# Shaping a nanobody against a bS18 acetyltransferase

The target is [ribosomal protein bS18]-alanine N-acetyltransferase from Shewanellaceae.

Target sequence: MKIEALGQHDAPNMAFIESEAHSHPMSEGALADCFGPLYRCSGLYRDDVLLGFAIVQQIVDEATLFDICVLPSAQGKGLGKLLLEQVIADAQNHGAQVLMLEVRASNMAAIGLYQRLGFTEIGRRKGYYPTIDGREDAVLMDLRLDTAD

Starting nanobody, numbered sequentially: QVQLVESGGGLVQPGGSLRLSCAASGFSFSSSPVGVLGWFRQAPGQGLEAVAAIRVLSGKTYYADSVKGRFTISRDNSKNTLYLQMNSLRAEDTAVYYCAAMPRQGAGGPELSDYWGQGTLVTVSS

Predicted structure:
Amino acid sequence: MKIEALGQHDAPNMAFIESEAHSHPMSEGALADCFGPLYRCSGLYRDDVLLGFAIVQQIVDEATLFDICVLPSAQGKGLGKLLLEQVIADAQNHGAQVLMLEVRASNMAAIGLYQRLGFTEIGRRKGYYPTIDGREDAVLMDLRLDTAD
Amino acid sequence: QVQLVESGGGLVQPGGSLRLSCAASGFSFSSSPVGVLGWFRQAPGQGLEAVAAIRVLSGKTYYADSVKGRFTISRDNSKNTLYLQMNSLRAEDTAVYYCAAMPRQGAGGPELSDYWGQGTLVTVSS
């Protein structure tokens, strides 16, 4: 397992994983736009095969986990946690004082993982995420990153 | 279709003030899809610098150290407009200033890409 920075040329492979992992995936074009000045993209590889990725947006000292996904065939093996731990470390290394995220209220497993890593709920957006038959709330969470100077 | 249009740039003497405006159409600043609104600048030969940002839900504002105390980001949701009040301008503030809207929803298609204005030039010169 190896975590490396992604480039714009990786957008097609990211789009495949995105479409497999999310019910309402970002398009390849939207993913390609996440290589602009405010974004950092990390990929999780096994034997040169991309299994998952994370996208972090950072504005000054506030980082946001914009997207994280693991190919469904590779889920259930702690790879999401591994990738998230690297995201946290990378945000600290880039001077973030907080790492924020939004997650579907129905995603109890992800919320549980985030809580175990120290994230706390700070709010909700009512009806933020589309579903097949309607909309559901987003749960907003943050992790305070204790950076000494 | 989303559009961001900046205005209010121009030539100003050091110590002067300008107010930049960014009018949005095709989405609402108060809607769920928009997470962060910001002002960015690029001086000749330099990379893009985040100047100021406002998180839509919380209203929290963020400023680059170089502009703290001199610049103020604000918005008027009824006019769907973002503002940057720039006071005590310095020569190093000379740049093309861009308005941007960054949706927080990662999944959901092309309409959720970051949106950028065309830019407005601010020149601070004696």
């Amino acid at each position: 397992m190896k975590i490396e920075a992604l480039g714009q040329h990786d957008a097609p492979n990211m789009a495949f994983i995105e479409s497999e992992a999310h019910s309402h995936p970002m398009s390849e074009g939207a993913l390609a736009d996440c290589f602009g000045p405010l974004y950092r993209c990390s990929g999780l590889y096994r034997d040169d095969v991309l299994l998952g990725f994370a996208i972090v947006q950072q504005i000054v000292d506030e980082a946001t986990l914009f997207d994280i996904c693991v190919l469904p065939s590779a889920q259930g093996k702690g790879l999401g946690k591994l990738l998230l731990e690297q995201v946290i470390a990378d945000a600290q290394n880039h001077g973030a004082q907080v790492l924020m995220l939004e997650v579907r209220a129905s995603n109890m497993a992800a919320i549980g993982l985030y809580q175990r890593l120290g994230f706390t709920e700070i709010g909700r957006r009512k009806g933020y995420y589309p579903t097949i038959d309607g909309r559901e709330d987003a749960v907003l969470m943050d992790l305070r990153l204790d950076t000494a100077d | 279709q989303v559009q961001l249009v900046e205005s209010g740039g121009g030539l100003v003497q050091p110590g002067g003030s300008l107010r930049l405006s960014c009018a949005a159409s095709g989405f609402s600043f108060s809607s769920s899809p928009v997470g962060v609104l910001g002002w960015f600048r690029q001086a000749p030969g330099q990379g893009l610098e985040a100047v100021a940002a406002i998180r839509v839900l919380s209203g929290k504002t963020y400023y680059a150290d170089s502009v703290k105390g001199r610049f103020t980001i604000s918005r008027d949701n009824s006019k769907n407009t973002l503002y940057l009040q720039m006071n005590s301008l310095r020569a190093e503030d000379t740049a093309v200033y861009y308005c941007a809207a960054m949706p927080r929803q990662g999944a959901g298609g092309p309409e959720l890409s970051d949106y950028w204005g065309q830019g407005t030039l601010v020149t601070v010169s004696s």

All structures and binding outcomes here are computed, not measured.

## CDR2 and CDR3 at the target's acidic strands

How would predicted binding shift if the binder took on R55Y and R104M?

Result: It would likely weaken. In the starting design, R55 in CDR2 forms a salt bridge with target E62, and R104 in CDR3 forms one with target E102. The variant cannot be placed reliably, so losing these charge pairs is only a plausible cause.

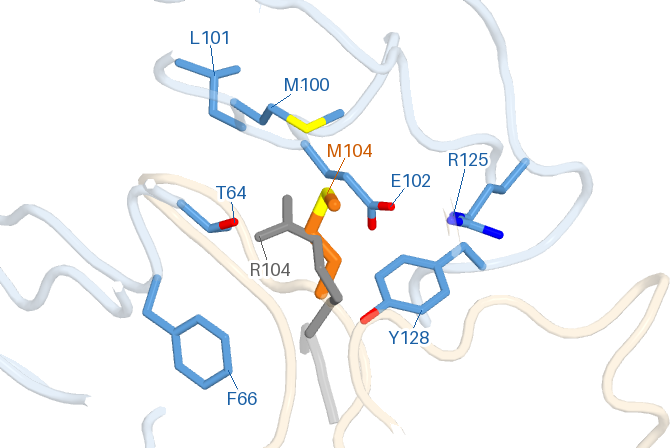
R104M near target E102, R125 and Y128, with the old side chain gray, the new one orange and target residues blue. These views use one predicted model apiece and draw its polar contacts as dashes; only those that persist from model to model count as bonds in the text.

Is the G108L and P110Q variant expected to be a stronger binder?

Result: No, it is modelled as weaker. In CDR3, G108 only grazes target H24 and P110 has no lasting partner. The new binding position is uncertain, but glycine and proline may matter for loop shape.

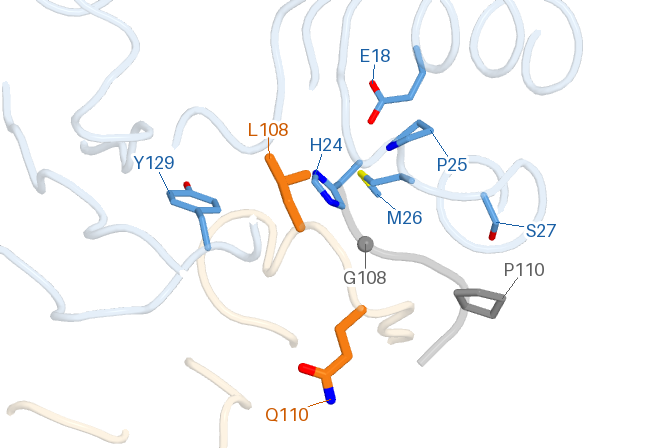
G108L and P110Q near target H24, M26 and Y129.

Is the R55Y and Y62H variant predicted to be the better binder?

Result: No, predicted worse. Both original CDR2 residues engage target E62, R55 by a salt bridge and Y62 by a hydrogen bond. No dependable arrangement emerges, though disturbing these partners of a carboxylate could explain the decline.

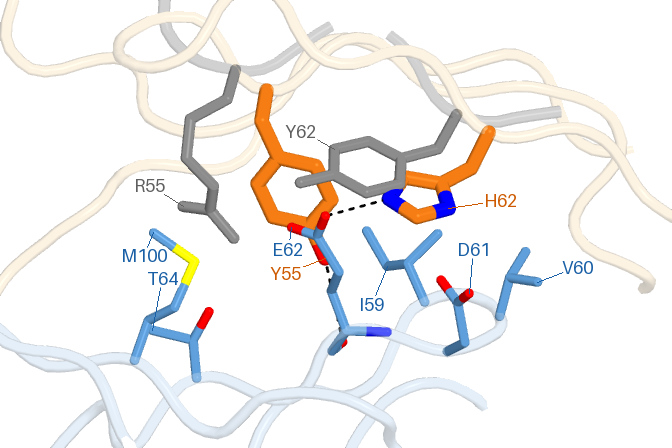
R55Y and Y62H near target I59, E62 and T64.

How would modelled binding change with R55Y and G108S?

Result: It would likely weaken. Tyrosine cannot supply R55's charge opposite target E62, and serine restricts the backbone near target H24, though the new contacts are uncertain. Every design with R55Y falls behind, but it never appears alone.

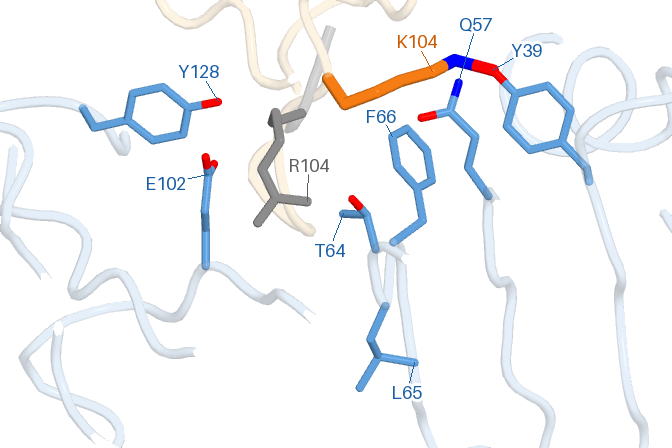
R104K near target F66, E102 and Y128.

Correction of order: the design with R104K and P110A precedes the R55Y and G108S design just described. Is that R104K and P110A variant expected to be a stronger binder?

Result: No, it is modelled as weaker. Lysine keeps the charge that R104 offers target E102, but lacks arginine's broad hydrogen-bonding tip, and alanine may loosen CDR3. Without a reliable structure, neither explanation can be singled out. The starting design remains the current lead.

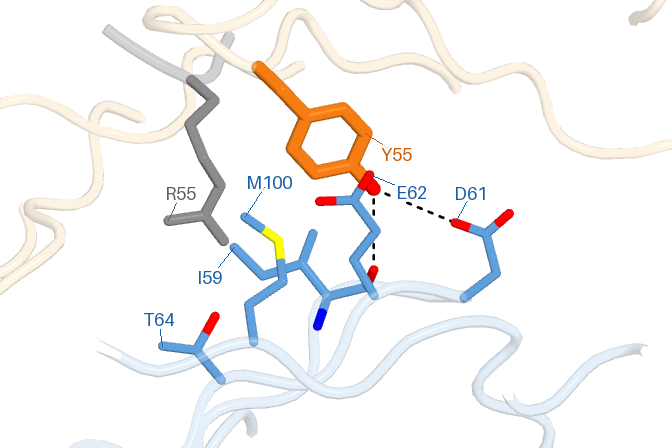
R55Y, from the design with G108S, near target E62, T64 and M100.

## Around target D33, Y39 and F66

Is the L57F and D114H variant predicted to be the better binder?

Result: Yes, predicted far better. In CDR3, H114 keeps the hydrogen bond that D114 makes to target Y39 and also rests against target D33 and Y39. Removing a negative charge beside an aspartate plausibly helps. In CDR2, position 57 merely trades a glancing contact with target L140 for one with R125. Binder P103 and R104 gain hydrogen bonds to target Q57 and Y128, respectively. This design becomes the current lead, carrying both replacements forward.

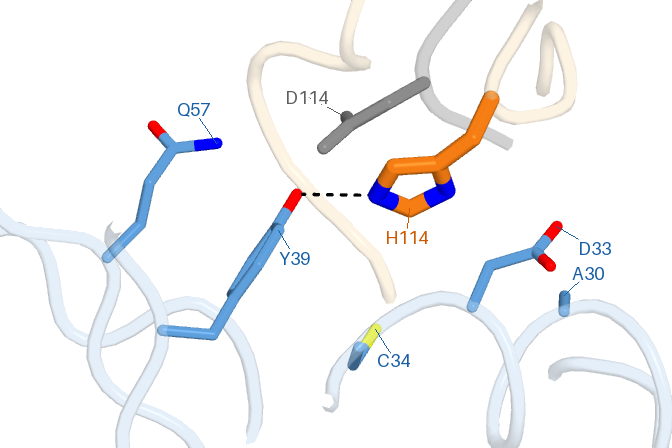
D114H near target D33, C34 and Y39.

How would predicted binding shift if the current lead took on G106H and G108A?

Result: It would likely weaken. In CDR3, H106 keeps the backbone bond to target F66 and adds a hydrogen bond to target E18. A108 meets target H22 and the target's own R104, but gives up glycine's backbone bond to target H24. Binder R104 also loses its bond to target Y128. The added contacts apparently do not repay these losses.

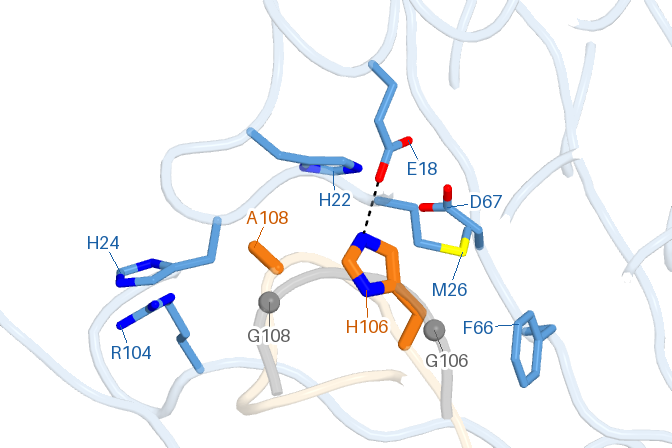
G106H and G108A near target E18, H22, H24 and F66.

Is the F57S and H114D variant expected to be a stronger binder?

Result: No, it is modelled as far weaker. D114 still bonds to target Y39 but brings a negative charge beside target D33, suggesting repulsion. S57 finds no stable partner, and binder R55 and S58 lose hydrogen bonds to target E62, so CDR2 may share the blame.

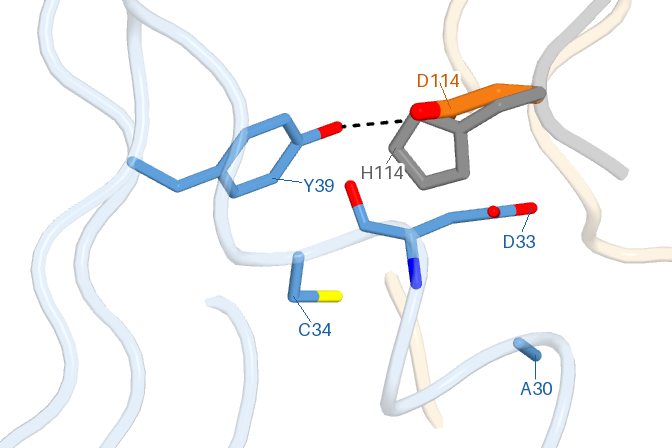
H114D near target D33 and Y39.

Is the P110R and H114D variant predicted to be the better binder?

Result: No, predicted far worse. In the current lead, P110 lies against target Y128, and H114 against target D33 and Y39. The variant's placement is uncertain, but another large drop with D114 fits the idea that an acid is unwelcome here.

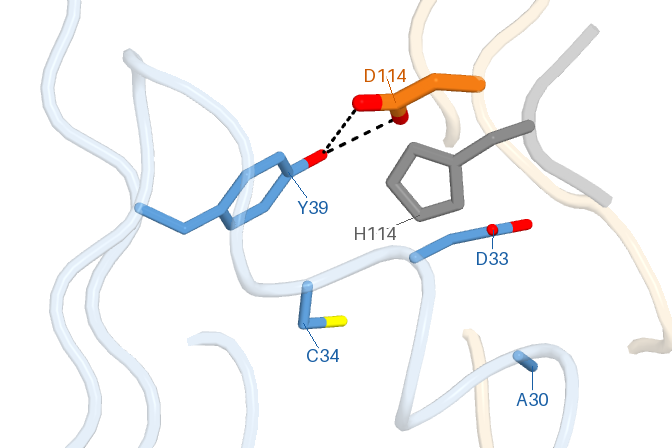
H114D beside target A30, D33, C34 and Y39.

How would modelled binding change with P110L and H114Q?

Result: It would probably weaken. L110 keeps contact with target Y128 and reaches target P130. Q114 bonds to the backbone of target D33 but loses histidine's contacts with target Y39, while binder R104 lets go of target Y128. A neutral side chain at 114 may not be enough without the ring.

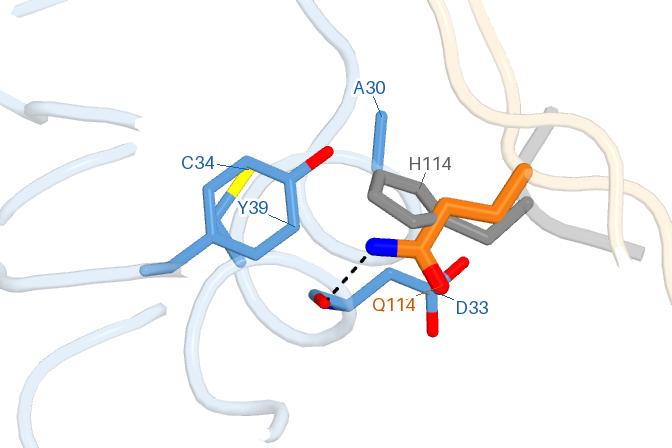
H114Q near target D33 and Y39.

## CDR1 and CDR3 across the target's loops and strands

Is the P33Y and A107Q variant expected to be a stronger binder?

Result: Yes, it is modelled as stronger. In CDR1, P33 has no lasting contact, whereas Y33 leans on target Y128 and hydrogen-bonds to target R135. In CDR3, Q107 keeps alanine's contact with target H22 and adds hydrogen bonds to target E18 and D67. Both longer side chains reach polar partners, so either may contribute. Both are carried into the new current lead.

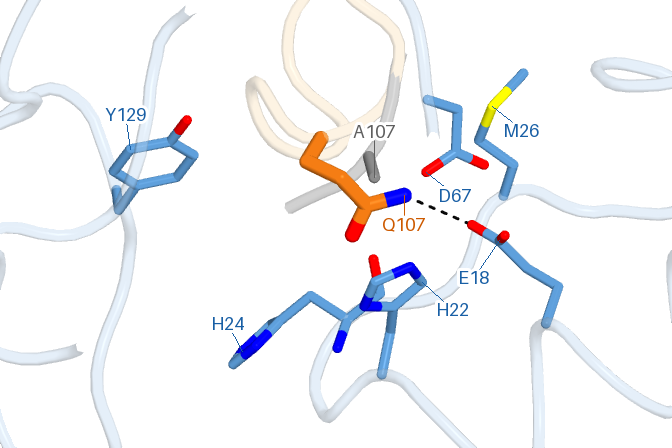
A107Q near target E18, H22 and D67.

Is the V36E and R104T variant predicted to be the better binder?

Result: No, predicted worse. V36 in CDR1 sits against target Q57 and I59, while glutamate keeps the I59 contact but puts a like charge near target E62. T104 replaces the salt bridge to target E102 with a hydrogen bond, and the binder shifts. Both replacements seem poorly matched to these acidic strands.

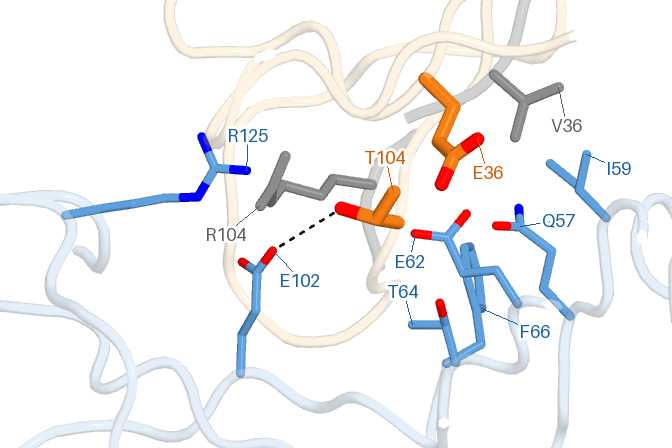
R104T and V36E near target I59, E62 and E102.

## CDR2 and the loops facing target F66 and Y128

How would predicted binding shift with S58G and G106Q?

Result: It would likely weaken greatly. G58 in CDR2 loses serine's hydrogen bond to target E62. Q106 retains the backbone bond to target F66 and touches target M26, but binder R55 and P103 each lose a bond to target Q57. The missing hydroxyl, added bulk in CDR3, or both may be responsible.

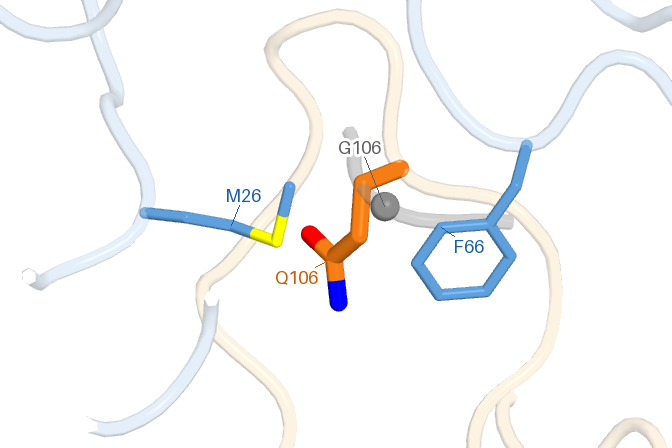
G106Q near target M26 and F66.

Is the A53W and G108M variant expected to be a stronger binder?

Result: No, it is modelled as far weaker. Faint contacts become fuller ones, W53 in CDR2 with target L38 and I59, and M108 with target Y128. However, binder R55 loses contacts with target Q57 and E62, and framework A50 leaves target L38. The extra bulk may displace useful neighbours.

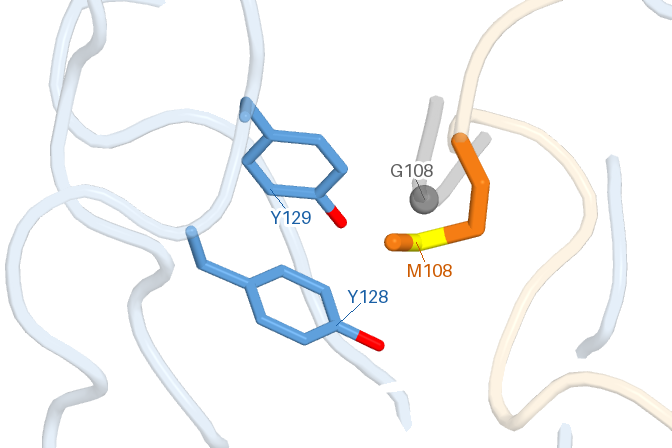
G108M near target Y128 and Y129.

Is the S32R and F57M variant predicted to be the better binder?

Result: No, predicted comparable. Where S32 in CDR1 only brushes the target, R32 hydrogen-bonds to target R125, K126 and G127, but approaches the target's positive R135. M57 gives up phenylalanine's contact with target M100, and binder R55 loses its bonds to target Q57. Gains and losses may cancel, and the current lead stays.

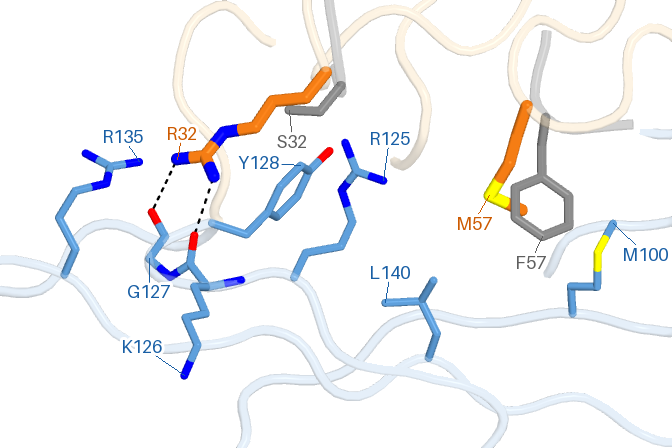
S32R and F57M near target M100, R125, G127 and R135.

How would modelled binding change with S58K and G108L?

Result: It would likely weaken. Despite its charge, K58 finds no stable partner and forfeits serine's bond to target E62. L108 presses on target Y128 and Y129, which glycine only skims, but binder R55 loses contacts with target Q57 and E62. The disturbed CDR2 network may outweigh the added packing.

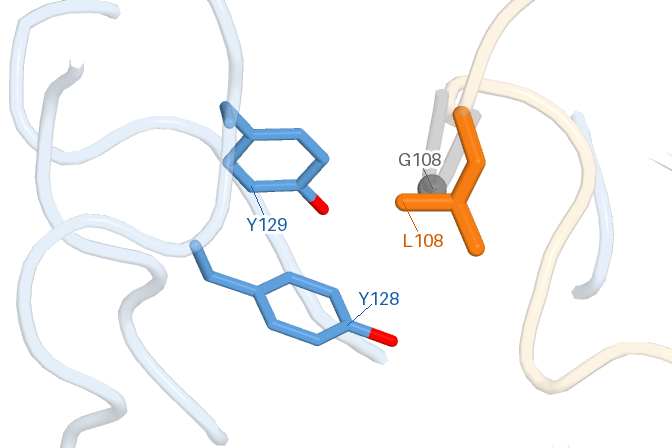
G108L near target Y128 and Y129.

## The whole interface

The best design carries P33Y, L57F, A107Q and D114H. It has a confidently modelled interface and is predicted to bind far better than the start.

Final sequence: QVQLVESGGGLVQPGGSLRLSCAASGFSFSSSYVGVLGWFRQAPGQGLEAVAAIRVFSGKTYYADSVKGRFTISRDNSKNTLYLQMNSLRAEDTAVYYCAAMPRQGQGGPELSHYWGQGTLVTVSS

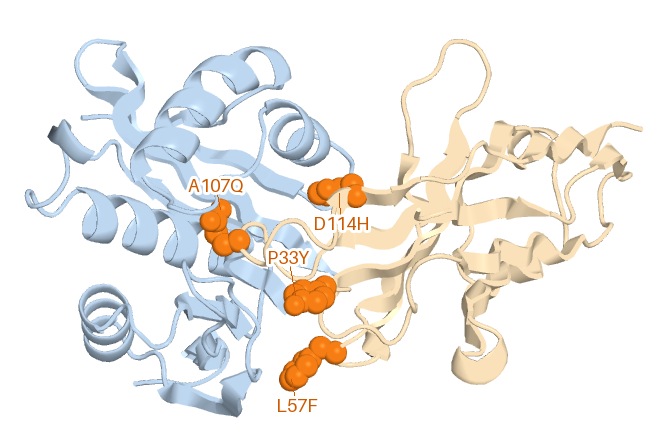
The final complex, with the target pale blue, the binder pale orange and side chains that differ from the start as orange spheres.

The predictions favor arginines at binder positions 55 and 104, paired with target E62 and E102, and a small hydrogen-bonding serine at 58. They also favor histidine at 114 against target D33 and Y39, tyrosine at 33 by target Y128 and R135, and glutamine at 107 reaching target E18 and D67. Nonpolar binder residues complete the surface: V36 at target I59, F57 at target M100, and framework F40 and A50 at target P37 and L38.

Because the replacements come in pairs, each preference is an inference. On that basis, the predictions favor avoiding acids at binder positions 36 and 114, avoiding bulk at 53, and keeping glycine at 106 and 108, where extra contacts repeatedly accompany weaker predicted binding.